Client: The target is 7,8-dihydroneopterin aldolase from Halothiobacillus: MSAKLSTADDWDWIVIDQLEFDAIIGIYPHEREQVQPLRVDLRLGVEPIHAAVQSDDISTTVDYQRVCETVMALAQSGQFNLVETLAQRCADALFAAFPIQAIQLSVSKPLALPYTRGVGVEIFRRRPVVEFEL

The starting binder is this nanobody: QVQLVESGGGLVQAGGSLRLSCAASGFTDSIFLMAWFRRAPGKEREFVAAIIRSIGTTFYTDSVKGRFTISRDHAKNTVSLQMNSLRPEDTAVYYCATWDINIGGHYWGQGTRVTVSA

In silico complex, binder last:
């Protein structure tokens, strides 16, 4: 693991590994004109899963299919220049749409350099503390 | 800047229905999500429902699944929340929100009050 989870001791983690899809990302001319593969790994910190275990009901947990759809839609809508921007916007959107306390997220371009398995960014974010405001 | 105007709140008996609407105006091209939140007396604001503007994928908090339906009007930048089988626990101020891809944050409406009597 390249990054340590920096979480409250009580959280459980939903895991999404190697979400792969094509998107426009990067600053080079060829990157602006053609999609390239992206790989996203997510760890979603949630309150303990006791309710889901007792009820065995999908409605009591974070729907990871919807998480994947959100990430893919965002990346494909945004056509971001930097993987850092995409990563931050993914975290922001997931906090906006799901009851997640923390997110560890990596975004990589697996084909950007031939001698690597990918280059990218990994971030950790806690749910922002937001006072109600207009 | 985006301006959000909610409507449709009111008083309703348990088991009844209400339909909330929210119209977005101003600079709306960068809206990614449209959503409803609510704040019950003495509680923190909580997520209710959202819809991804471009693809129509919907999200709901557990307590409203099967009773509430979020929808969007493609032509008018309007999001609606159809609330059926209302319970006293649904009593809250309901806020329309949009999440904007460029700023990575929300714009908020002023809220509309929903009161569900027993």
């Amino acid at each position: 693991m390249s990054a340590k989870l920096s979480t409250a001791d009580d959280w459980d983690w939903i895991v999404i590994d190697q979400l792969e899809f094509d998107a426009i990302i990067g600053i080079y001319p060829h990157e602006r004109e053609q999609v390239q593969p992206l790989r996203v790994d997510l760890r979603l910190g949630v309150e303990p899963i006791h309710a889901a275990v007792q009820s065995d009901d999908i409605s009591t947990t974070v729907d990871y299919q919807r998480v994947c759809e959100t990430v893919m839609a965002l990346a494909q809508s945004g056509q971001f220049n930097l993987v850092e921007t995409l990563a931050q916007r993914c975290a922001d959107a997931l906090f906006a749409a799901f009851p997640i306390q923390a997110i560890q997220l990596s975004v990589s371009k697996p084909l950007a350099l031939p001698y690597t398995r990918g280059v990218g960014v990994e971030i950790f974010r806690r749910r922002p503390v937001v006072e109600f405001e207009l | 800047q985006v301006q959000l105007v909610e409507s449709g709140g009111g008083l309703v008996q348990a088991g009844g229905s209400l339909r909330l609407s929210c119209a977005a105006s101003g600079f709306t091209d960068s809206i990614f999500l449209m959503a409803w939140f609510r704040r019950a007396p003495g509680k923190e604001r909580e997520f209710v429902a959202a819809i991804i503007r471009s693809i129509g994928t919907t999200f709901y908090t557990d307590s409203v699944k099967g009773r509430f339906t979020i929808s969007r009007d493609h032509a008018k930048n309007t999001v609606s929340l159809q609330m059926n089988s209302l319970r006293p626990e649904d009593t809250a101020v309901y806020y329309c929100a949009t999440w904007d891809i460029n700023i990575g944050g929300h714009y908020w409406g002023q809220g509309t009050r929903v009161t569900v009597s027993a």

Where on the target are we looking?

Consultant: At a mostly helical surface. The target offers nonpolar side chains, including Ala73, Leu74, Ala93, Ala96 and Ala97, with Phe80 and Phe98 in loops. It also presents polar Thr70 and Ser77 and charged Arg66, Glu69, Arg89 and Asp92. All structures and effects here come from comparing computed predictions, not from measurement. Numbering is sequential along each chain, with no antibody scheme, and each trial is judged against the incumbent, the best design so far.

Client: What does mutating the binder's glycine 104 to lysine do, in CDR3?

Consultant: Computed binding goes down. Neither this variant nor the starting design can be placed reliably on the target, so contacts cannot explain the drop. The starting design remains the incumbent.

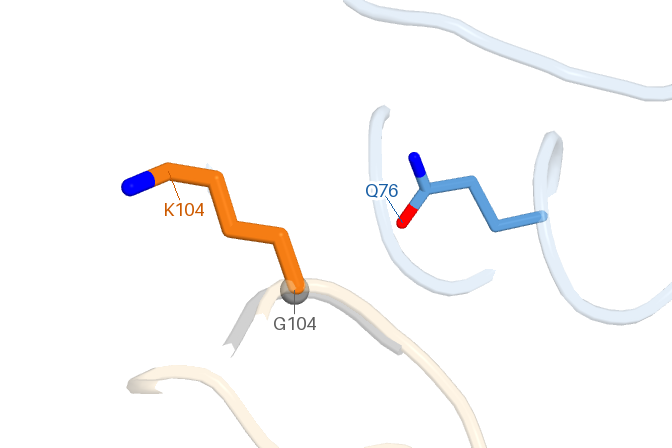
Glycine 104 to lysine near target Gln76, with the old binder overlaid on the new pose, the old residue gray, the new one orange and the target blue. The close-ups each come from a single predicted structure, whose polar contacts are dashed; only those that persist from model to model count as bonds in the text.

Client: And phenylalanine 32 to arginine, in CDR1?

Consultant: That variant is predicted to bind more weakly, so Phe32 stays. A flexible, positive side chain may be a poor substitute for an aromatic ring here, but both poses are too uncertain to say why.

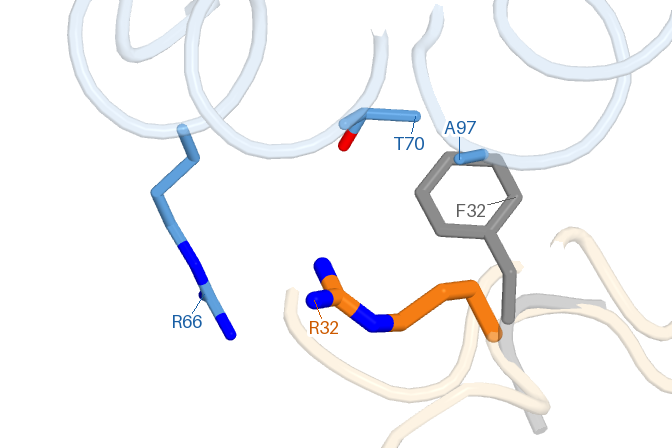
Phenylalanine 32 to arginine near target Arg66, Thr70 and Ala97, with the old binder overlaid on the new pose.

Client: What about phenylalanine 59 to isoleucine, in CDR2?

Consultant: Computed binding goes up, and this becomes the incumbent. The previously uncertain binder now has a well-defined placement, with Ile59 resting against the target's Ala97 and Phe98. A smaller, branched hydrocarbon may fit this nonpolar patch better than the ring, although there are no dependable earlier contacts to compare.

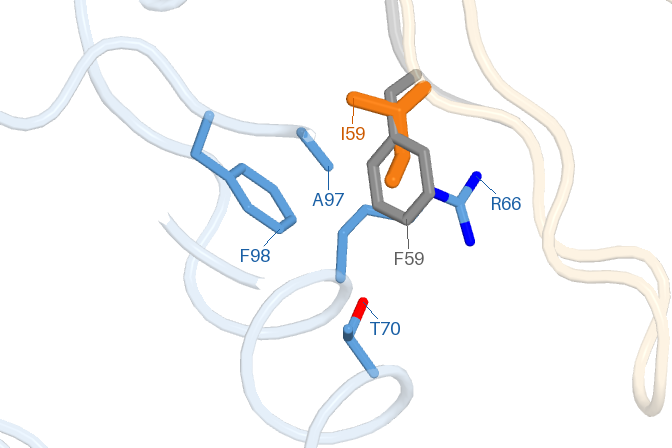
Phenylalanine 59 to isoleucine, with target Arg66, Thr70, Ala97 and Phe98.

Client: How does asparagine 102 to tyrosine fare, in CDR3?

Consultant: It is predicted to bind far more weakly and is dropped. The backbone of Asn102 hydrogen-bonds to the target's Arg89, whereas the tyrosine variant has no reliable placement. Perhaps the bulky ring disturbs the loop shape that presents that backbone.

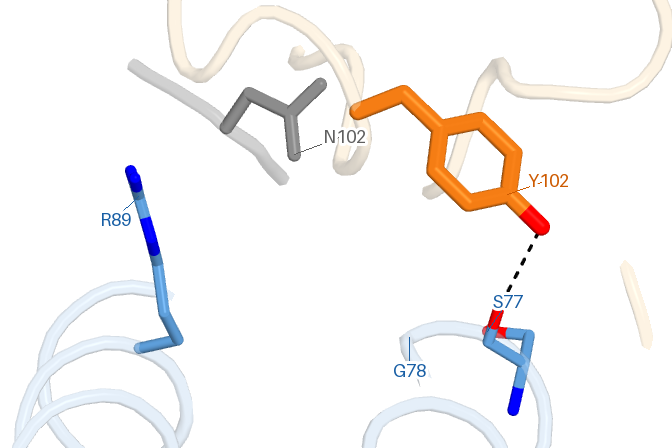
Asparagine 102 to tyrosine, with target Ser77, Gly78 and Arg89.

Client: And serine 54 to threonine, in CDR2?

Consultant: This design is predicted to bind more tightly, so Thr54 joins Ile59 in the incumbent. Serine grazes the target's Ala73 and Ser77, and threonine only brushes Ser77, so the contacts do not explain the gain. Threonine keeps the hydroxyl and adds a methyl group, which might steady the loop.

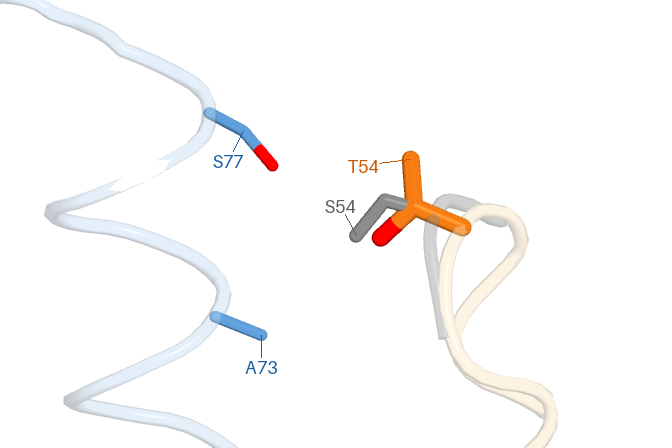
Serine 54 to threonine, with target Ala73 and Ser77.

Client: Next door, what does isoleucine 55 to methionine do?

Consultant: Computed binding goes down sharply, and Ile55 stays. Isoleucine lies against the target's Ala73; with methionine, the binder's position becomes uncertain. Both are nonpolar, which suggests that shape matters: a compact, branched side chain may cover the small alanine better than a long, flexible one.

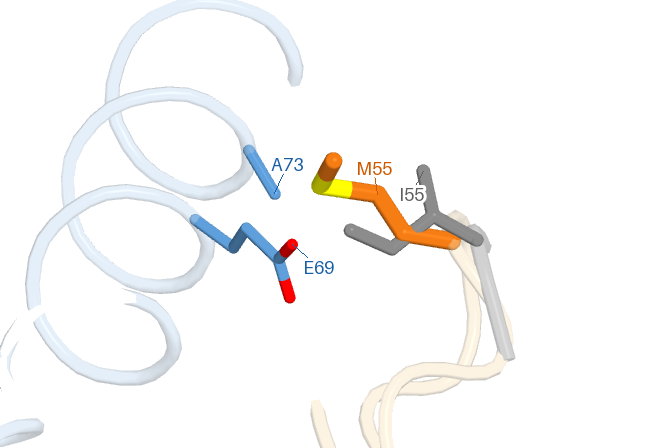
Isoleucine 55 to methionine, overlaid on the earlier pose near target Glu69 and Ala73.

Client: Back in CDR3, what about glycine 104 to aspartate?

Consultant: The variant is predicted to bind much more weakly and is set aside. Glycine makes only glancing contact with the target's Arg89 and Asp92, and aspartate leaves no trustworthy pose. Repulsion from Asp92 is conceivable, but positive lysine also loses here. Limited room, or a need for glycine's backbone freedom, would fit both results.

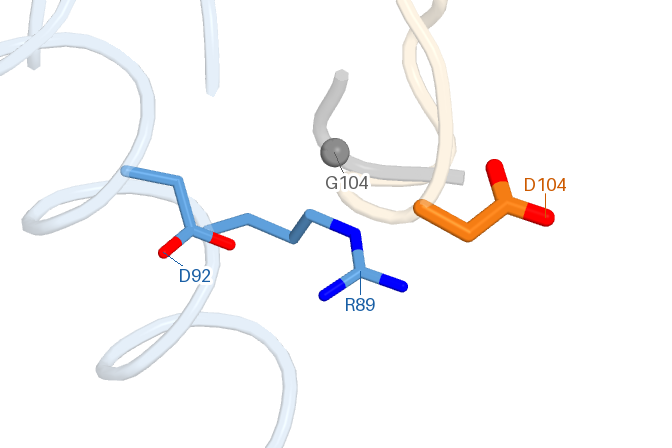
Glycine 104 to aspartate, overlaid on the earlier pose near target Arg89 and Asp92.

Client: What happens with threonine 57 to valine, in CDR2?

Consultant: Computed binding falls a long way, so Thr57 stays. Threonine sits against the target's Glu69 and hydrogen-bonds to it, while the valine variant cannot be placed with confidence. Valine has nearly the same shape but a methyl in place of the hydroxyl, so the likely cost is the loss of a polar partner for that carboxylate.

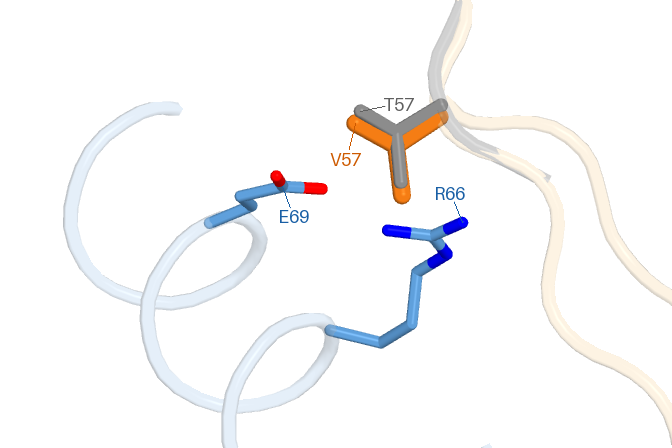
Threonine 57 to valine, overlaid on the earlier pose near target Arg66 and Glu69.

Client: And isoleucine 101 to glutamate, in CDR3?

Consultant: Far weaker binding is predicted, and the incumbent stands. Ile101 nestles against the target's Leu74, Ser77 and Phe80, while its backbone hydrogen-bonds to Arg89. With glutamate there is no settled pose. Burying a charge on this largely nonpolar patch probably means shedding water with little in return.

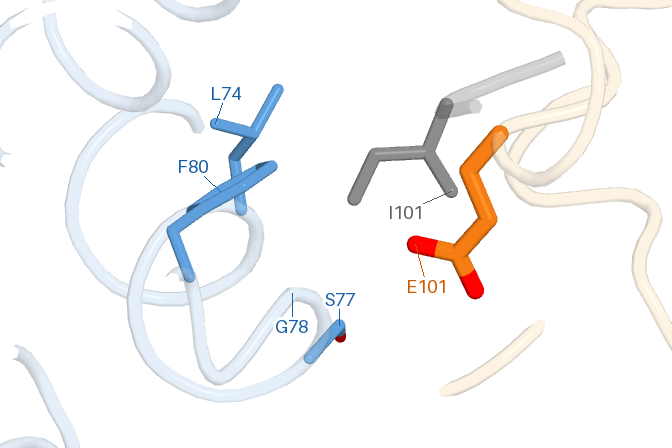
Isoleucine 101 to glutamate, overlaid on the earlier pose near target Leu74, Ser77, Gly78 and Phe80.

Client: What about asparagine 102 to aspartate?

Consultant: Computed binding goes down, so Asn102 is retained. Both residues make the backbone hydrogen bond to the target's Arg89, leaving the loss unexplained by contacts. A negative charge near arginine might look attractive, but no salt bridge appears in the model.

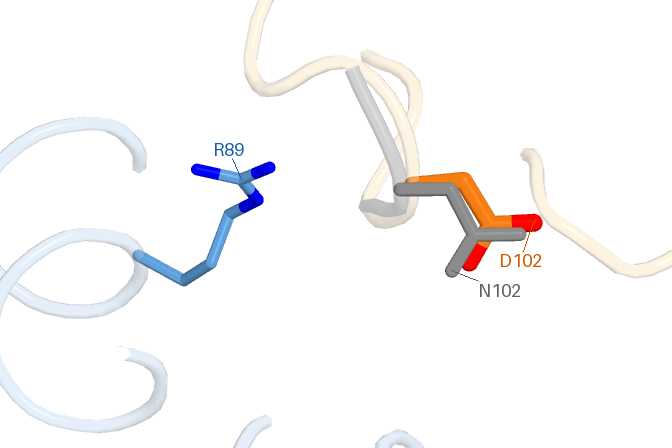
Asparagine 102 to aspartate, with target Arg89.

Client: Further along CDR3, how does histidine 106 to tyrosine do?

Consultant: It is predicted to bind far more tightly, and the incumbent now carries Thr54, Ile59 and Tyr106. Histidine already leans on the target's Ala96. Tyrosine keeps that contact and adds a hydrogen bond to the backbone of Ala96. The gain plausibly comes from having both a ring to cover the alanine and a hydroxyl with the reach to meet the main chain.

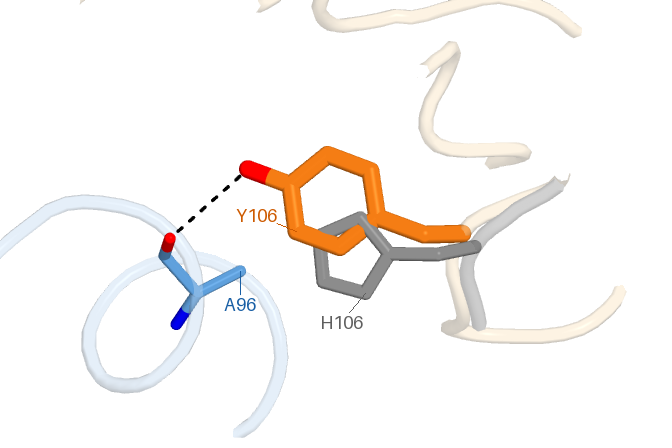
Histidine 106 to tyrosine, with target Ala96.

Client: Returning to CDR2, what does threonine 57 to glutamate do?

Consultant: Computed binding is about the same, so Thr57 stays. Threonine's hydrogen bond and packing with the target's Glu69 give way to a salt bridge and packing with its Arg66. Elsewhere, binder Ile55 gains contact with target Glu69, and binder Ile59 with target Arg66. However, the new carboxylate lies close to that of Glu69, so repulsion and the lost bond may cancel the gains.

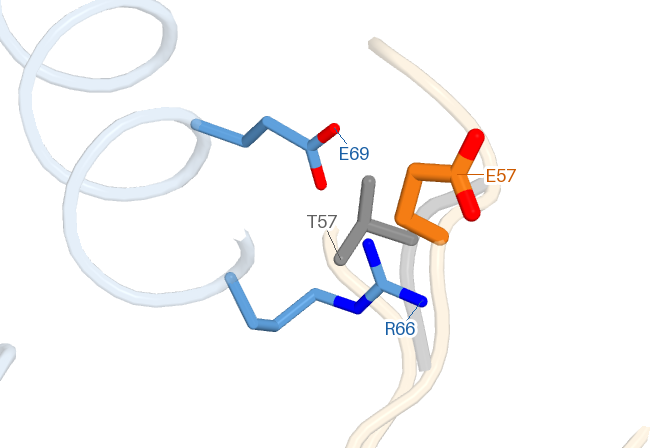
Threonine 57 to glutamate, with target Arg66 and Glu69.

Client: And tyrosine 106 to aspartate?

Consultant: Computed binding goes down steeply, and the mutation is discarded. In place of tyrosine's packing and hydrogen bond at the target's Ala96, there is no dependable pose at all. Short, charged aspartate seems poorly equipped either to cover the alanine or to reach its backbone.

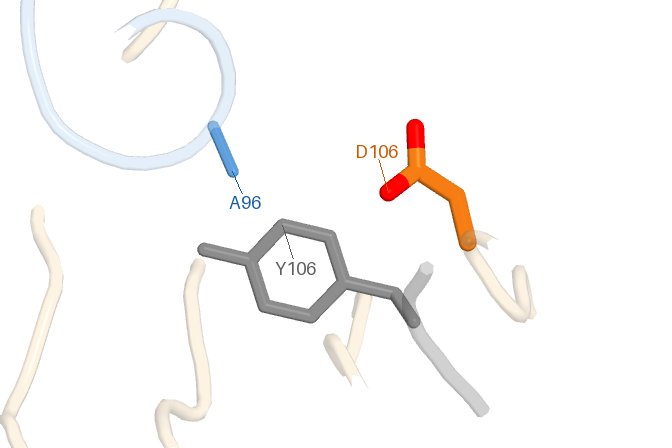
Tyrosine 106 to aspartate, with target Ala96.

Client: What about threonine 58 to glutamate, in CDR2?

Consultant: Predicted binding is essentially unchanged, and the incumbent keeps Thr58. Either residue hydrogen-bonds to the target's Arg66 through its own backbone, which probably explains why the side chain matters so little.

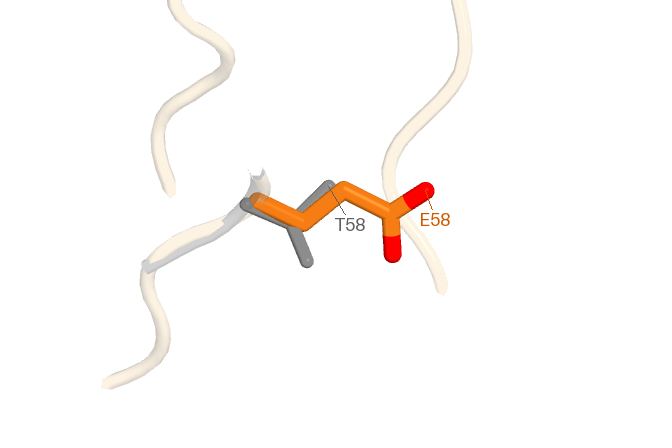
Threonine 58 to glutamate, with no target residue close enough to draw.

Client: How does isoleucine 55 to leucine compare?

Consultant: It is predicted to bind more weakly, so Ile55 remains. Leucine still meets the target's Ala73, but binder Ile59 loses its contact with target Ala97. Moving the branch point may shift how CDR2 sits. Together with methionine, this suggests that being nonpolar is not enough at position 55.

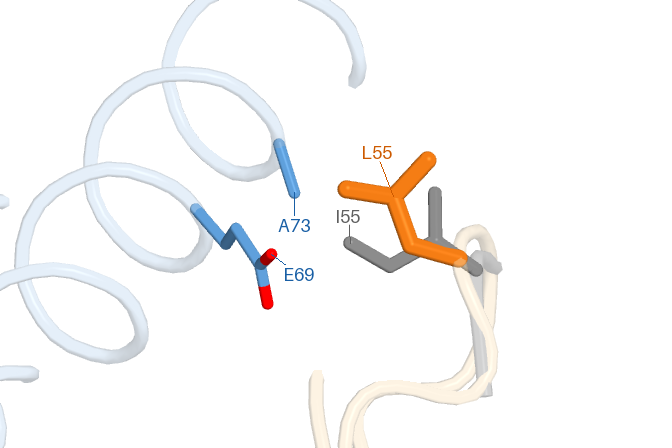
Isoleucine 55 to leucine, with target Glu69 and Ala73.

Client: And tyrosine 106 to threonine?

Consultant: Much weaker binding is predicted, and Tyr106 stays. The pose becomes unreliable once tyrosine's hold on the target's Ala96 is removed. Threonine has a hydroxyl too, but on a short side chain, so the ring and its reach probably matter.

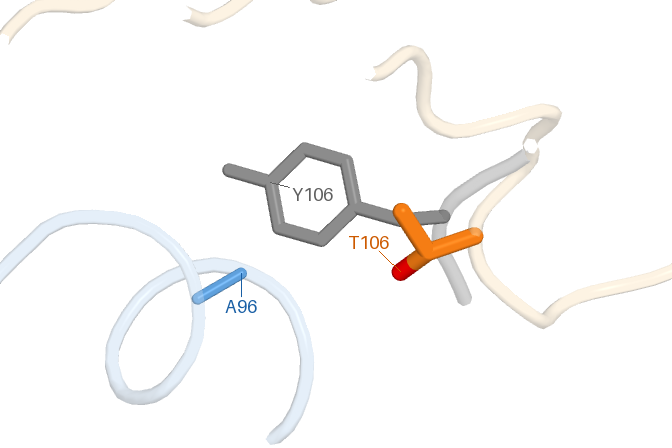
Tyrosine 106 to threonine, overlaid on the earlier pose near target Ala96.

Client: What does threonine 58 to alanine do?

Consultant: Computed binding holds roughly level, and the incumbent is unchanged. The backbone hydrogen bond to the target's Arg66 fades to a light touch, while binder Trp99 gains contact with target Arg89. These changes may offset each other, or both may be minor.

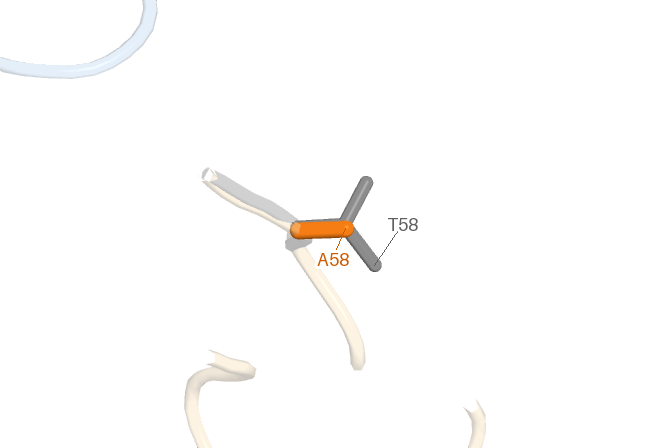
Threonine 58 to alanine, with no target residue near enough to show.

Client: And threonine 54 to glutamine?

Consultant: There is no appreciable change in predicted binding, so Thr54 is kept. In the incumbent, threonine skims the target's Ala73 and Ser77, while the longer glutamine lies more fully against Ser77. That extra contact may be too small to repay the cost of ordering a flexible side chain.

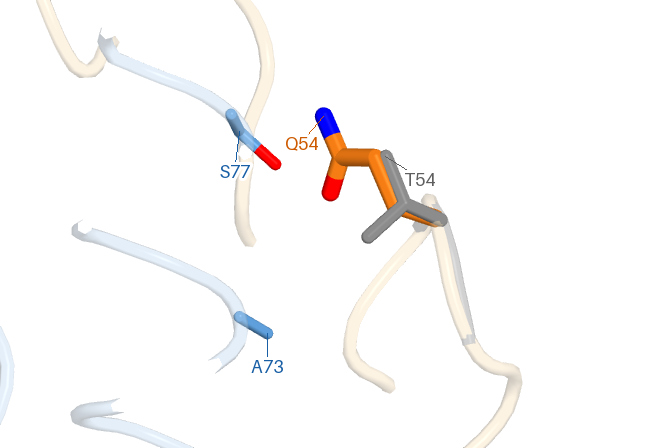
Threonine 54 to glutamine, with target Ala73 and Ser77.

Client: Which design comes out best overall?

Consultant: The one combining serine 54 to threonine, phenylalanine 59 to isoleucine and histidine 106 to tyrosine. It is predicted to bind far more tightly than the start, with a confidently modelled interface. Its sequence is: QVQLVESGGGLVQAGGSLRLSCAASGFTDSIFLMAWFRRAPGKEREFVAAIIRTIGTTIYTDSVKGRFTISRDHAKNTVSLQMNSLRPEDTAVYYCATWDINIGGYYWGQGTRVTVSA

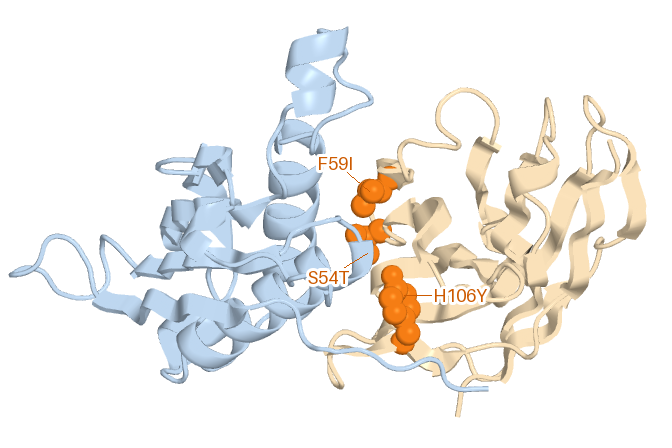
The whole final complex, with the target pale blue, the binder pale orange and the side chains that differ from the start as orange spheres.

Client: So what does this target want from a binder?

Consultant: The predictions favor well-fitted nonpolar side chains across its helical face. Binder Ile101 covers target Leu74, Ser77 and Phe80, binder Ile55 meets target Ala73, and binder Ile59 meets target Ala97 and Phe98. Among the aromatics, binder Phe32 lies on target Thr70, Ala73 and Leu74, while binder Tyr106 both covers target Ala96 and bonds to its backbone.

Other contacts are untested by mutation. Binder Trp99 spans target Leu74, Asp92, Ala93 and Ala96, and binder Ile52 touches target Thr70. From the binder's framework, Phe47 and Lys65 reach target Ala97 and Ser59, respectively.

For polar contacts, the predictions favor a side chain at binder position 57 that can engage target Glu69 or Arg66, and a CDR3 that presents the backbone of Ile101 and Asn102 to target Arg89. Binder position 58 tolerates glutamate or alanine, and position 54 does about equally well with threonine or glutamine.

In the binder, they argue against a charge at 32 or 101, valine at 57, short side chains at 106, and replacing Asn102 or Gly104. Even mild swaps of Ile55 lower computed binding, so shape appears to matter as well as chemical class.